# Substitutions in an antibody Fv against PemK

The target is the growth inhibitor PemK from Pandoraea: MDVVKRGEVWVAFFDPAIGAEIKKTRPCVVLSPSAMHKRVQTVIVVPLTSSATCRYGVPVTYAGRQGVMQLSHLKSLDRTRLFRRTGTMSRHMVRDAMARLRDVFSEEPDEAVD

The starting design is an antibody Fv: VH: QVQLVQSGAEVKKPGASVKVSCKGSGYTFTDDDIHWVRQAPGQRLEWIGDIDPEWRVGYYNQKFKGRVTLTVDISASTAYMELSSLRSEDTAVYYCAREDNYTNYSLALEVWGQGTLVTVSS VL: DVVMTQSPLSLPVTPGEPASISCRSSQSLLLDKDTNLLNWYLQKPGQSPQLLIYGASNRFSGVPDRFSGSGSGTDFTLKISRVEAEDVGVYYCMQSRYETRTFGQGTKVEIK

Modelled complex:
Amino acid sequence: MDVVKRGEVWVAFFDPAIGAEIKKTRPCVVLSPSAMHKRVQTVIVVPLTSSATCRYGVPVTYAGRQGVMQLSHLKSLDRTRLFRRTGTMSRHMVRDAMARLRDVFSEEPDEAVD
Amino acid sequence: QVQLVQSGAEVKKPGASVKVSCKGSGYTFTDDDIHWVRQAPGQRLEWIGDIDPEWRVGYYNQKFKGRVTLTVDISASTAYMELSSLRSEDTAVYYCAREDNYTNYSLALEVWGQGTLVTVSS
Amino acid sequence: DVVMTQSPLSLPVTPGEPASISCRSSQSLLLDKDTNLLNWYLQKPGQSPQLLIYGASNRFSGVPDRFSGSGSGTDFTLKISRVEAEDVGVYYCMQSRYETRTFGQGTKVEIK
Repeated sequence: MDVVKRGEVWVAFFDPAIGAEIKKTRPCVVLSPSAMHKRVQTVIVVPLTSSATCRYGVPVTYAGRQGVMQLSHLKSLDRTRLFRRTGTMSRHMVRDAMARLRDVFSEEPDEAVD
Repeated sequence: QVQLVQSGAEVKKPGASVKVSCKGSGYTFTDDDIHWVRQAPGQRLEWIGDIDPEWRVGYYNQKFKGRVTLTVDISASTAYMELSSLRSEDTAVYYCAREDNYTNYSLALEVWGQGTLVTVSS
Repeated sequence: DVVMTQSPLSLPVTPGEPASISCRSSQSLLLDKDTNLLNWYLQKPGQSPQLLIYGASNRFSGVPDRFSGSGSGTDFTLKISRVEAEDVGVYYCMQSRYETRTFGQGTKVEIK
């Protein structure tokens, strides 16, 4: 296979990691555009968690179970870190994630006093 | 202190199914993948598959696709391997093993169960 | 599938002598420049396999320092500096780099 596509779910290697960085092998969703993967060796992903306590999470269904995309753990990975493809997110879930991500990265309000 | 304890030996007829259990203790069951490996008499170790207990997602050696199902019961800290349509060549010792999350990028099988002999004979 | 080939398949040794086991993979086991996803196990007679070496060269907790692993990419070696009677059994290499995990044929180490 083949170019990695946006919306695909992969189990990926995240180690080595330090501090509060995401660790171990985990499922993640590819959010970078499919066209980008034809030109570069990296993918931009967000890991999945079954924990309900993720503050910057987008709800997702994966493998028939509820979870969240952890947008605060957005990460660029070398393609070789993608170990196993285990699914694909619906277009609606990807669009919701992208919308939430844009909100997270929106310009912070100007502090009224410089 | 970490242990994997498997169910007892089984004798089955060809065409039957077998379900082997593997109970984990001494660790958080959902932290680490459980692998299944078998060994026919006098043969090498053969990897059957693994399961992620957090998501209950299994991955299988294609040799066994369609005949093997891996499941977990998180509340019981127990993994199961079910092998259907048994043949005489499925006679083997079946092991469960825990992939060590501590050395995750090595993906080593750090803790092994005691093994379960499954004998398929008419 | 990645083919793992061990050599020798049978290794009779005299106690106190060194032993060396080779494992070759049909594909590189490097995840990155420093990480090889190759592990070594010992199966003593009548027992479950036990982990000896992980990541090609790291001794697992409780493994005597007479055991050492080396190699990278496709070629790996397990060495026992001085074989003891308790080291008898079958040694397996296993790759975990690819989707389907595969073992070598095993190397039976026995006292001659």

Numbering runs sequentially along each chain. Binder residues are marked VH or VL, and all others are the target's. Every structure and binding change here is computed, and none is confirmed by measurement.

In the starting design, VH Trp55 lies among target Pro27, Leu48, Thr49, Ser50, Tyr62, Arg65 and Gly67. Leucines from both chains meet Phe13 on a target strand, while another strand residue, Arg84, forms a salt bridge with VH Asp50.

## VH Glu54Ser + VL Glu99Asp

VH Glu54 hydrogen-bonds to the backbone and side chain of target Ser50, and VL Glu99 makes a backbone hydrogen bond to Arg84. Relative to the start, this candidate is predicted to bind far worse. The model cannot place it reliably. Both side chains shorten, and lost reach toward Ser50 is one possible cause.

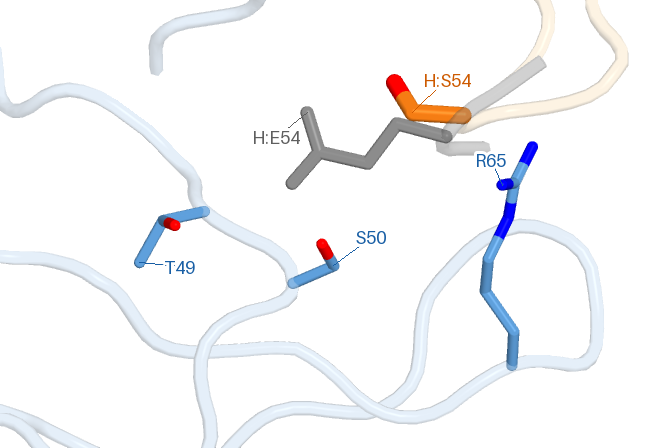
VH Glu54Ser, with the old side chain gray, the new one orange, and target Thr49, Ser50 and Arg65 blue. Only one of the repeated predictions is pictured each time, with dashes for its possible hydrogen bonds; some don't hold up in repeat predictions, and the text doesn't count them.

## VH Tyr105Ser + VH Glu110Asp

In CDR-H3, VH Tyr105 rests on target Asp15, while VH Glu110 has no lasting contact. With these substitutions, predicted binding rises, and the candidate becomes the working design. VH Ser105 only grazes Asp15, and VH Asp110 stays unengaged. VH Asp32 gains a salt bridge to Lys24, although VH Val57 leaves Tyr62. Removing the bulky ring may let the loops settle differently.

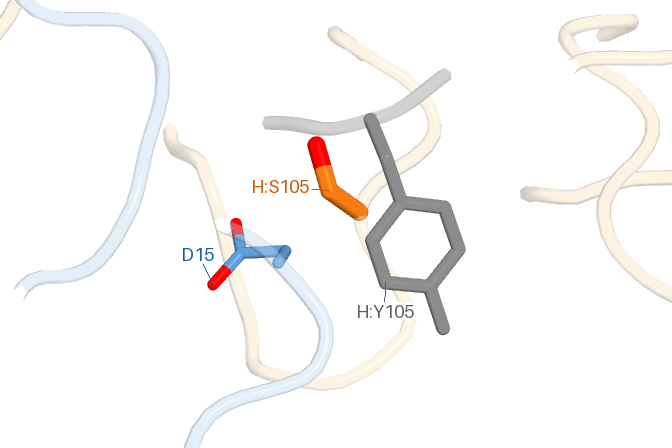
VH Tyr105Ser beside target Asp15.

## VH Asp31Thr + VL Arg97Ala

The backbone of VH Asp31 hydrogen-bonds to target Lys24, and VL Arg97 brushes Phe13, Thr80 and Phe83. The computed call is far worse. No dependable pose emerges, and the modest original contacts do not explain so large a loss.

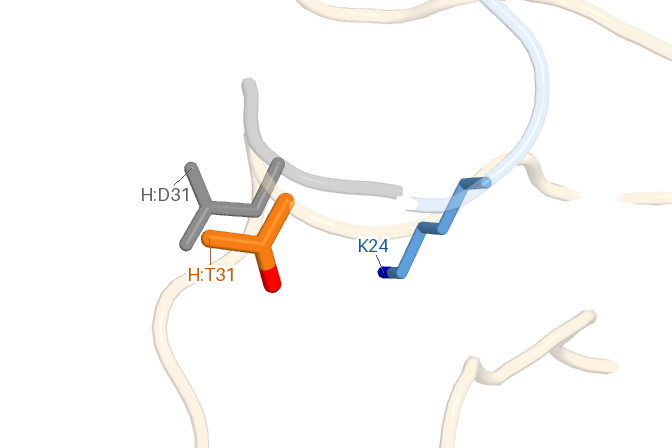
VH Asp31Thr beside target Lys24.

## VH Thr103Ser + VH Leu107Gly

VH Thr103 has no regular target partner, whereas VH Leu107 lies against Phe13 and Thr25. Relative to the working design, this candidate is expected to bind about the same, and it is not kept. Neither new residue holds a contact, which suggests that the leucine's packing is dispensable here.

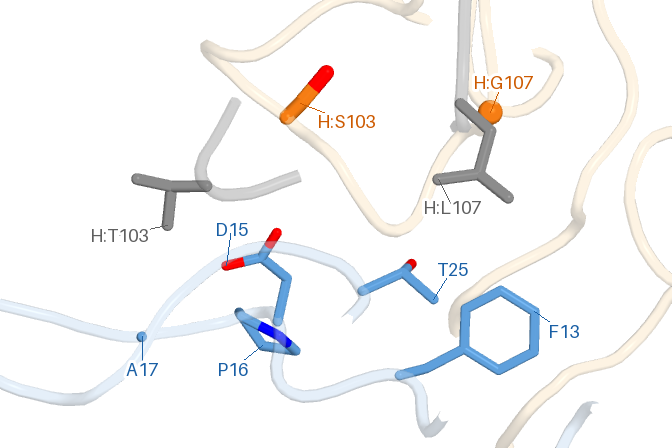
VH Leu107Gly and VH Thr103Ser with target Phe13, Asp15, Ala17 and Thr25.

## VH Tyr59Gln + VH Thr103Arg

VH Tyr59 covers target Arg84 and Thr86, and VH Thr103 remains unengaged. Given this pair, expected binding drops sharply. The pose is uncertain, but losing an aromatic face against Arg84 could be costly, as could adding positive charge near target Lys23 and Lys24.

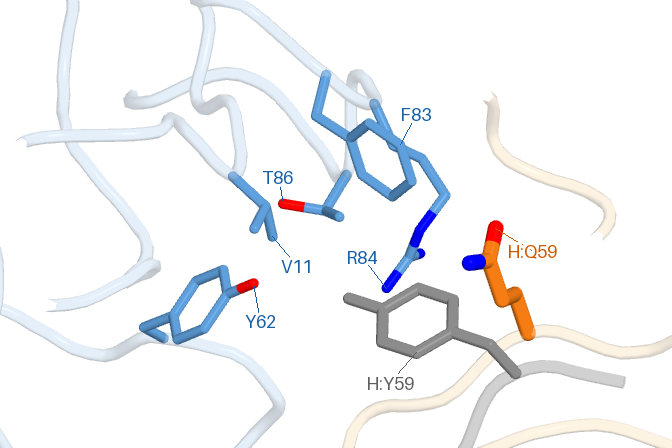
VH Tyr59Gln with target Tyr62, Phe83, Arg84 and Thr86.

## VH Thr103Gln + VL Leu37Phe

VH Thr103 makes no persistent contact, and VL Leu37 in CDR-L1 touches target Phe13. The prediction is better binding, so both substitutions enter the working design.

VH Gln103 hydrogen-bonds to the Ala17 backbone and leans on Lys23, while VL Phe37 keeps the Phe13 contact. VH Asn101 gains a hydrogen bond to the Thr25 backbone and VH Val57 returns to Tyr62, though contacts with Lys24 disappear. Glutamine's longer polar reach, the pairing of aromatic rings, or both may account for the gain.

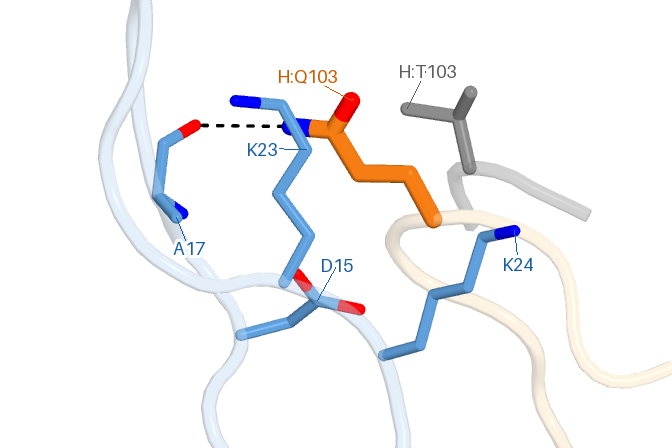
VH Thr103Gln with target Asp15, Ala17, Lys23 and Lys24, the old binder laid onto the new pose.

## VL Phe37Leu + VL Arg101Ser

VL Phe37 meets target Phe13, and VL Arg101 rests on Phe83, close to the like charge of Arg84. Compared with the working design, the candidate is predicted to bind worse. VL Leu37 still touches Phe13, but VL Ser101 is out of contact and VH Asn101 loses its bond to Thr25. Smaller side chains may fill the space around the target's phenylalanines less well.

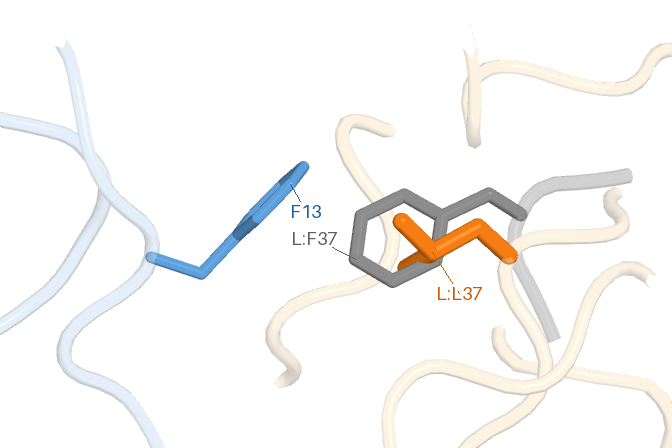
VL Phe37Leu beside target Phe13.

## VH Leu107Gln + VL Ser96Asp

VH Leu107 presses against target Phe13 and Phe83, both of which VL Ser96 skims. With this pair, modelled binding drops. The new residues keep those contacts, but the hydrogen bonds from CDR-H3 to Ala17 and Thr25 vanish. Since glycine is tolerated at VH 107, placing polar or charged groups by the rings seems a likelier cause than losing leucine.

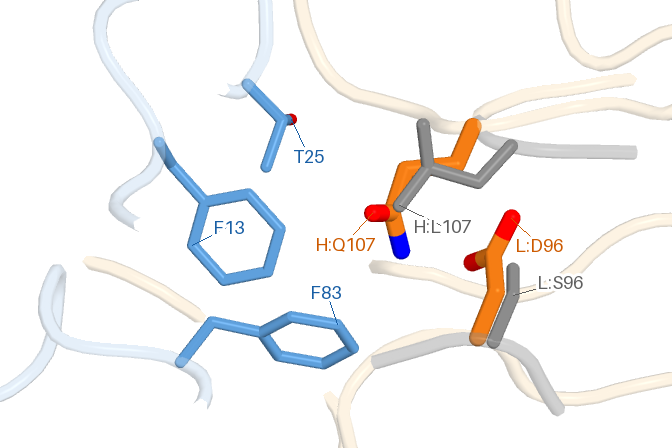
VH Leu107Gln and VL Ser96Asp with target Phe13, Thr25 and Phe83.

## VH Gln103Lys + VL Arg101Asp

VH Gln103 engages target Ala17 and Lys23, and VL Arg101 sits against Phe83 near Arg84. The computed verdict is far worse. Neither replacement keeps a stable contact, and hydrogen bonds elsewhere to Asp15, Thr25 and Thr80 are lost. The lysine may be repelled by Lys23, and the aspartate may be too short to reach Arg84.

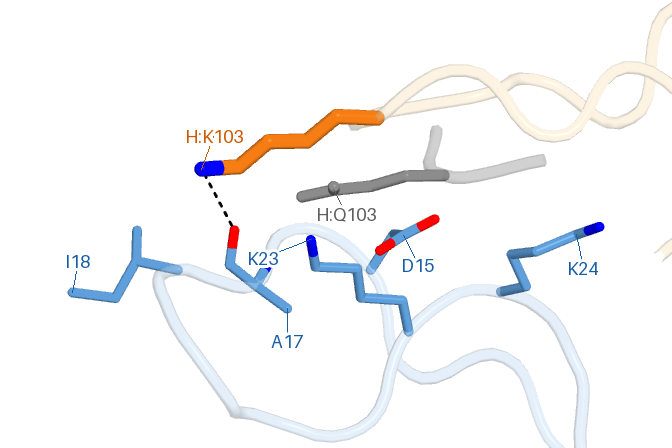
VH Gln103Lys with target Asp15, Ala17, Lys23 and Lys24.

## VH Glu54Asn + VL Phe37Glu

VH Glu54 hydrogen-bonds to target Ser50, and VL Phe37 lies on Phe13. Relative to the working design, this candidate is expected to bind far worse. Its placement is unresolved. Asparagine may not reproduce the carboxylate's bonds, and a charge beside Phe13 would likely be costly to bury.

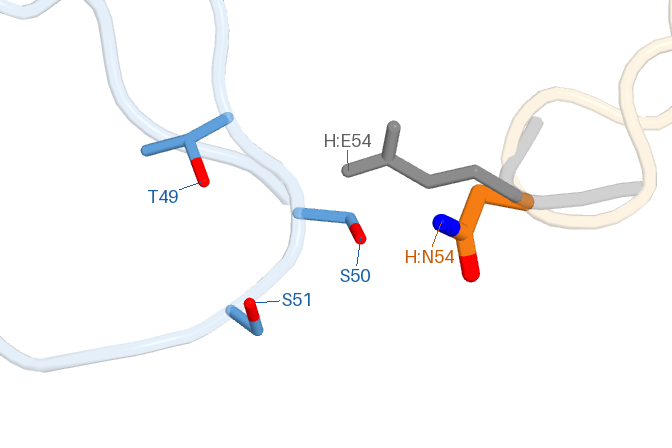
VH Glu54Asn with target Thr49, Ser50 and Ser51, the variant laid onto the earlier design's pose.

## VL Thr35Asn + VL Tyr98His

VL Thr35 has no sustained contact, and VL Tyr98 just reaches target Phe83. Given these substitutions, predicted binding rises, and both are carried forward. Their own contacts are unchanged and do not explain the gain. The effect may be indirect: VH Asn101 adds a hydrogen bond to the Thr25 side chain and VH Leu107 settles against Thr25, although a few contacts elsewhere lapse.

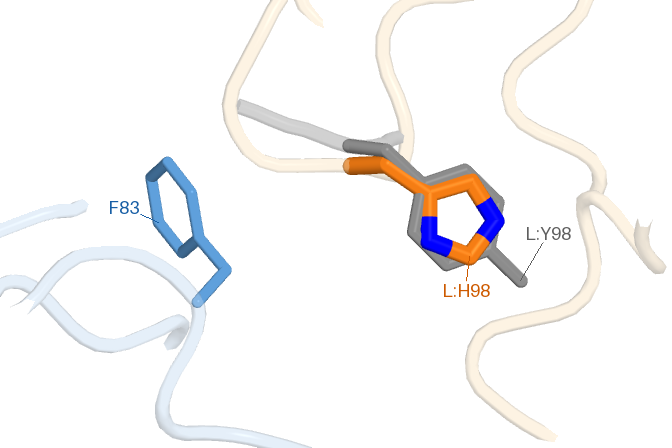
VL Tyr98His beside target Phe83.

## VH Trp55Tyr + VH Leu107Tyr

VH Trp55 spans the target patch around Pro27, Leu48 and Tyr62, while VH Leu107 touches Phe13 and Thr25. The predicted call is far worse. No trustworthy pose results. Tyrosine may cover too little in place of tryptophan, or crowd the interface in place of leucine.

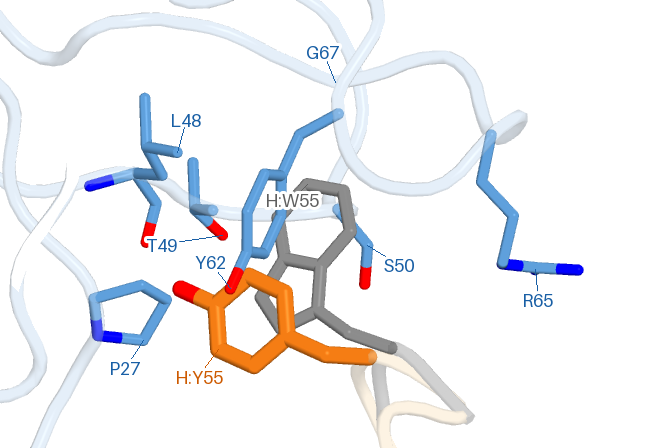
VH Trp55Tyr with target Pro27, Leu48, Tyr62 and Arg65, the variant laid onto the earlier design's pose.

## VH Asp50Glu + VL Arg101Glu

VH Asp50 forms a salt bridge with target Arg84, and VL Arg101 puts a positive charge nearby. Against the working design, the candidate is predicted to bind far worse. Both glutamates bridge to Arg84, yet VL Glu99 loses its backbone bond there, VH Asn101 loses its bond to the Thr25 side chain, and VH Val57 leaves Tyr62. Accommodating the clustered acids may distort the wider interface.

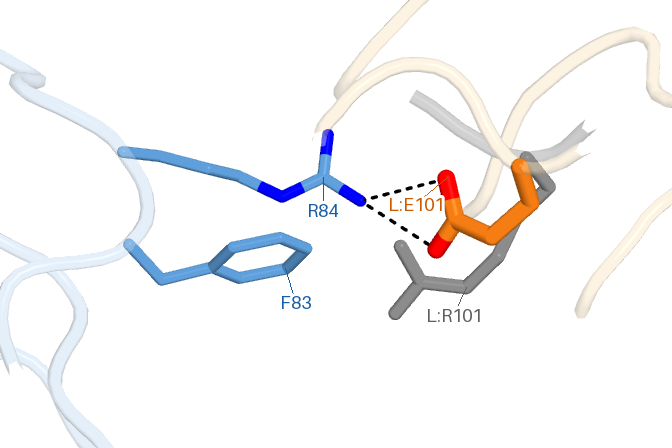
VL Arg101Glu with target Phe83 and Arg84.

## VH Trp55Leu + VH Arg56Glu

VH Trp55 occupies its broad patch, and VH Arg56 lies against target Arg65 despite their like charges. With this pair, expected binding drops steeply. VH Glu56 makes a salt bridge with Arg65, but VH Leu55 retains only Pro27. The new charge pair apparently cannot repay the lost packing.

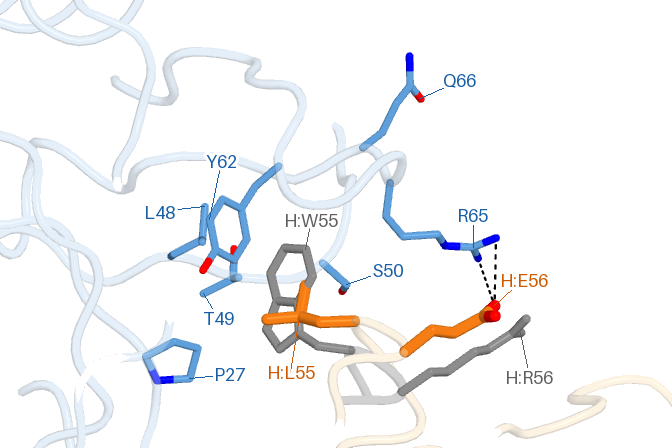
VH Trp55Leu and VH Arg56Glu with target Pro27, Leu48, Tyr62 and Arg65.

## VH Asn101Asp + VL Leu31Glu

VH Asn101 touches target Lys24 and hydrogen-bonds to Thr25, while VL Leu31 rests on Phe13. The prediction is far worse binding, with no reliable pose. Aspartate lacks the amide's hydrogen-bond donor, and glutamate brings charge to a nonpolar contact, so either could be responsible.

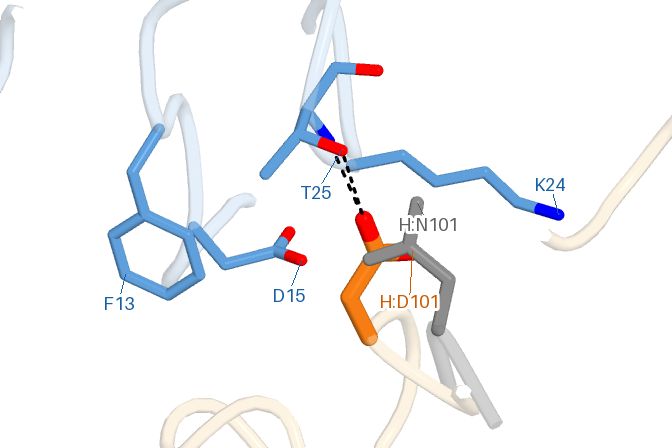
VH Asn101Asp with target Phe13, Asp15, Lys24 and Thr25.

## The resulting design

The best design overall carries VH Thr103Gln + VH Tyr105Ser + VH Glu110Asp + VL Thr35Asn + VL Leu37Phe + VL Tyr98His. It is predicted to bind far better than the start, and its interface is modelled with moderate confidence.

Its sequence is: VH: QVQLVQSGAEVKKPGASVKVSCKGSGYTFTDDDIHWVRQAPGQRLEWIGDIDPEWRVGYYNQKFKGRVTLTVDISASTAYMELSSLRSEDTAVYYCAREDNYQNSSLALDVWGQGTLVTVSS VL: DVVMTQSPLSLPVTPGEPASISCRSSQSLLLDKDNNFLNWYLQKPGQSPQLLIYGASNRFSGVPDRFSGSGSGTDFTLKISRVEAEDVGVYYCMQSRHETRTFGQGTKVEIK

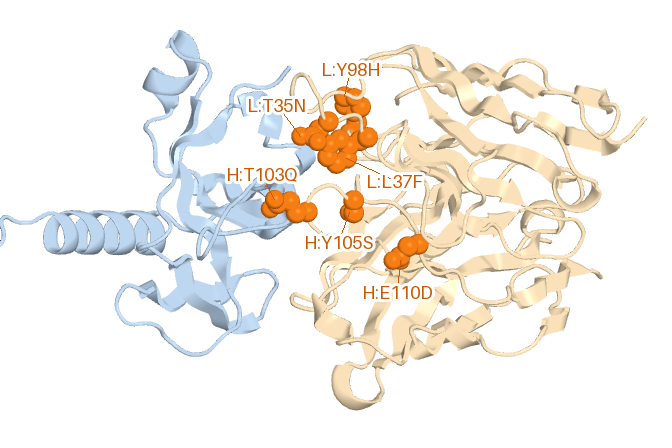
The whole final complex, with the target pale blue, the binder pale orange and side chains that differ from the start as orange spheres.

## What this target wants from a binder

Because substitutions come in pairs, preferences at single positions are inferences. In CDR-H2, the predictions favor tryptophan's broad ring at VH 55, glutamate at VH 54 for target Ser50, and VH Asp50 and VH Tyr59 around Arg84. In CDR-H3, they favor neutral amides at VH 101 and VH 103 to bond with Thr25 and Ala17, along with a small residue at VH 105. Target Phe13 appears best served by nonpolar partners such as VL Leu31 and VL Phe37.

The predictions disfavor acids beside Phe13, positive charge at VH 103 and smaller side chains at VH 55. They also caution against replacing VH Arg56 or VL Arg101 merely to relieve like charges: every candidate that changes either is predicted to bind worse, even when a new salt bridge forms.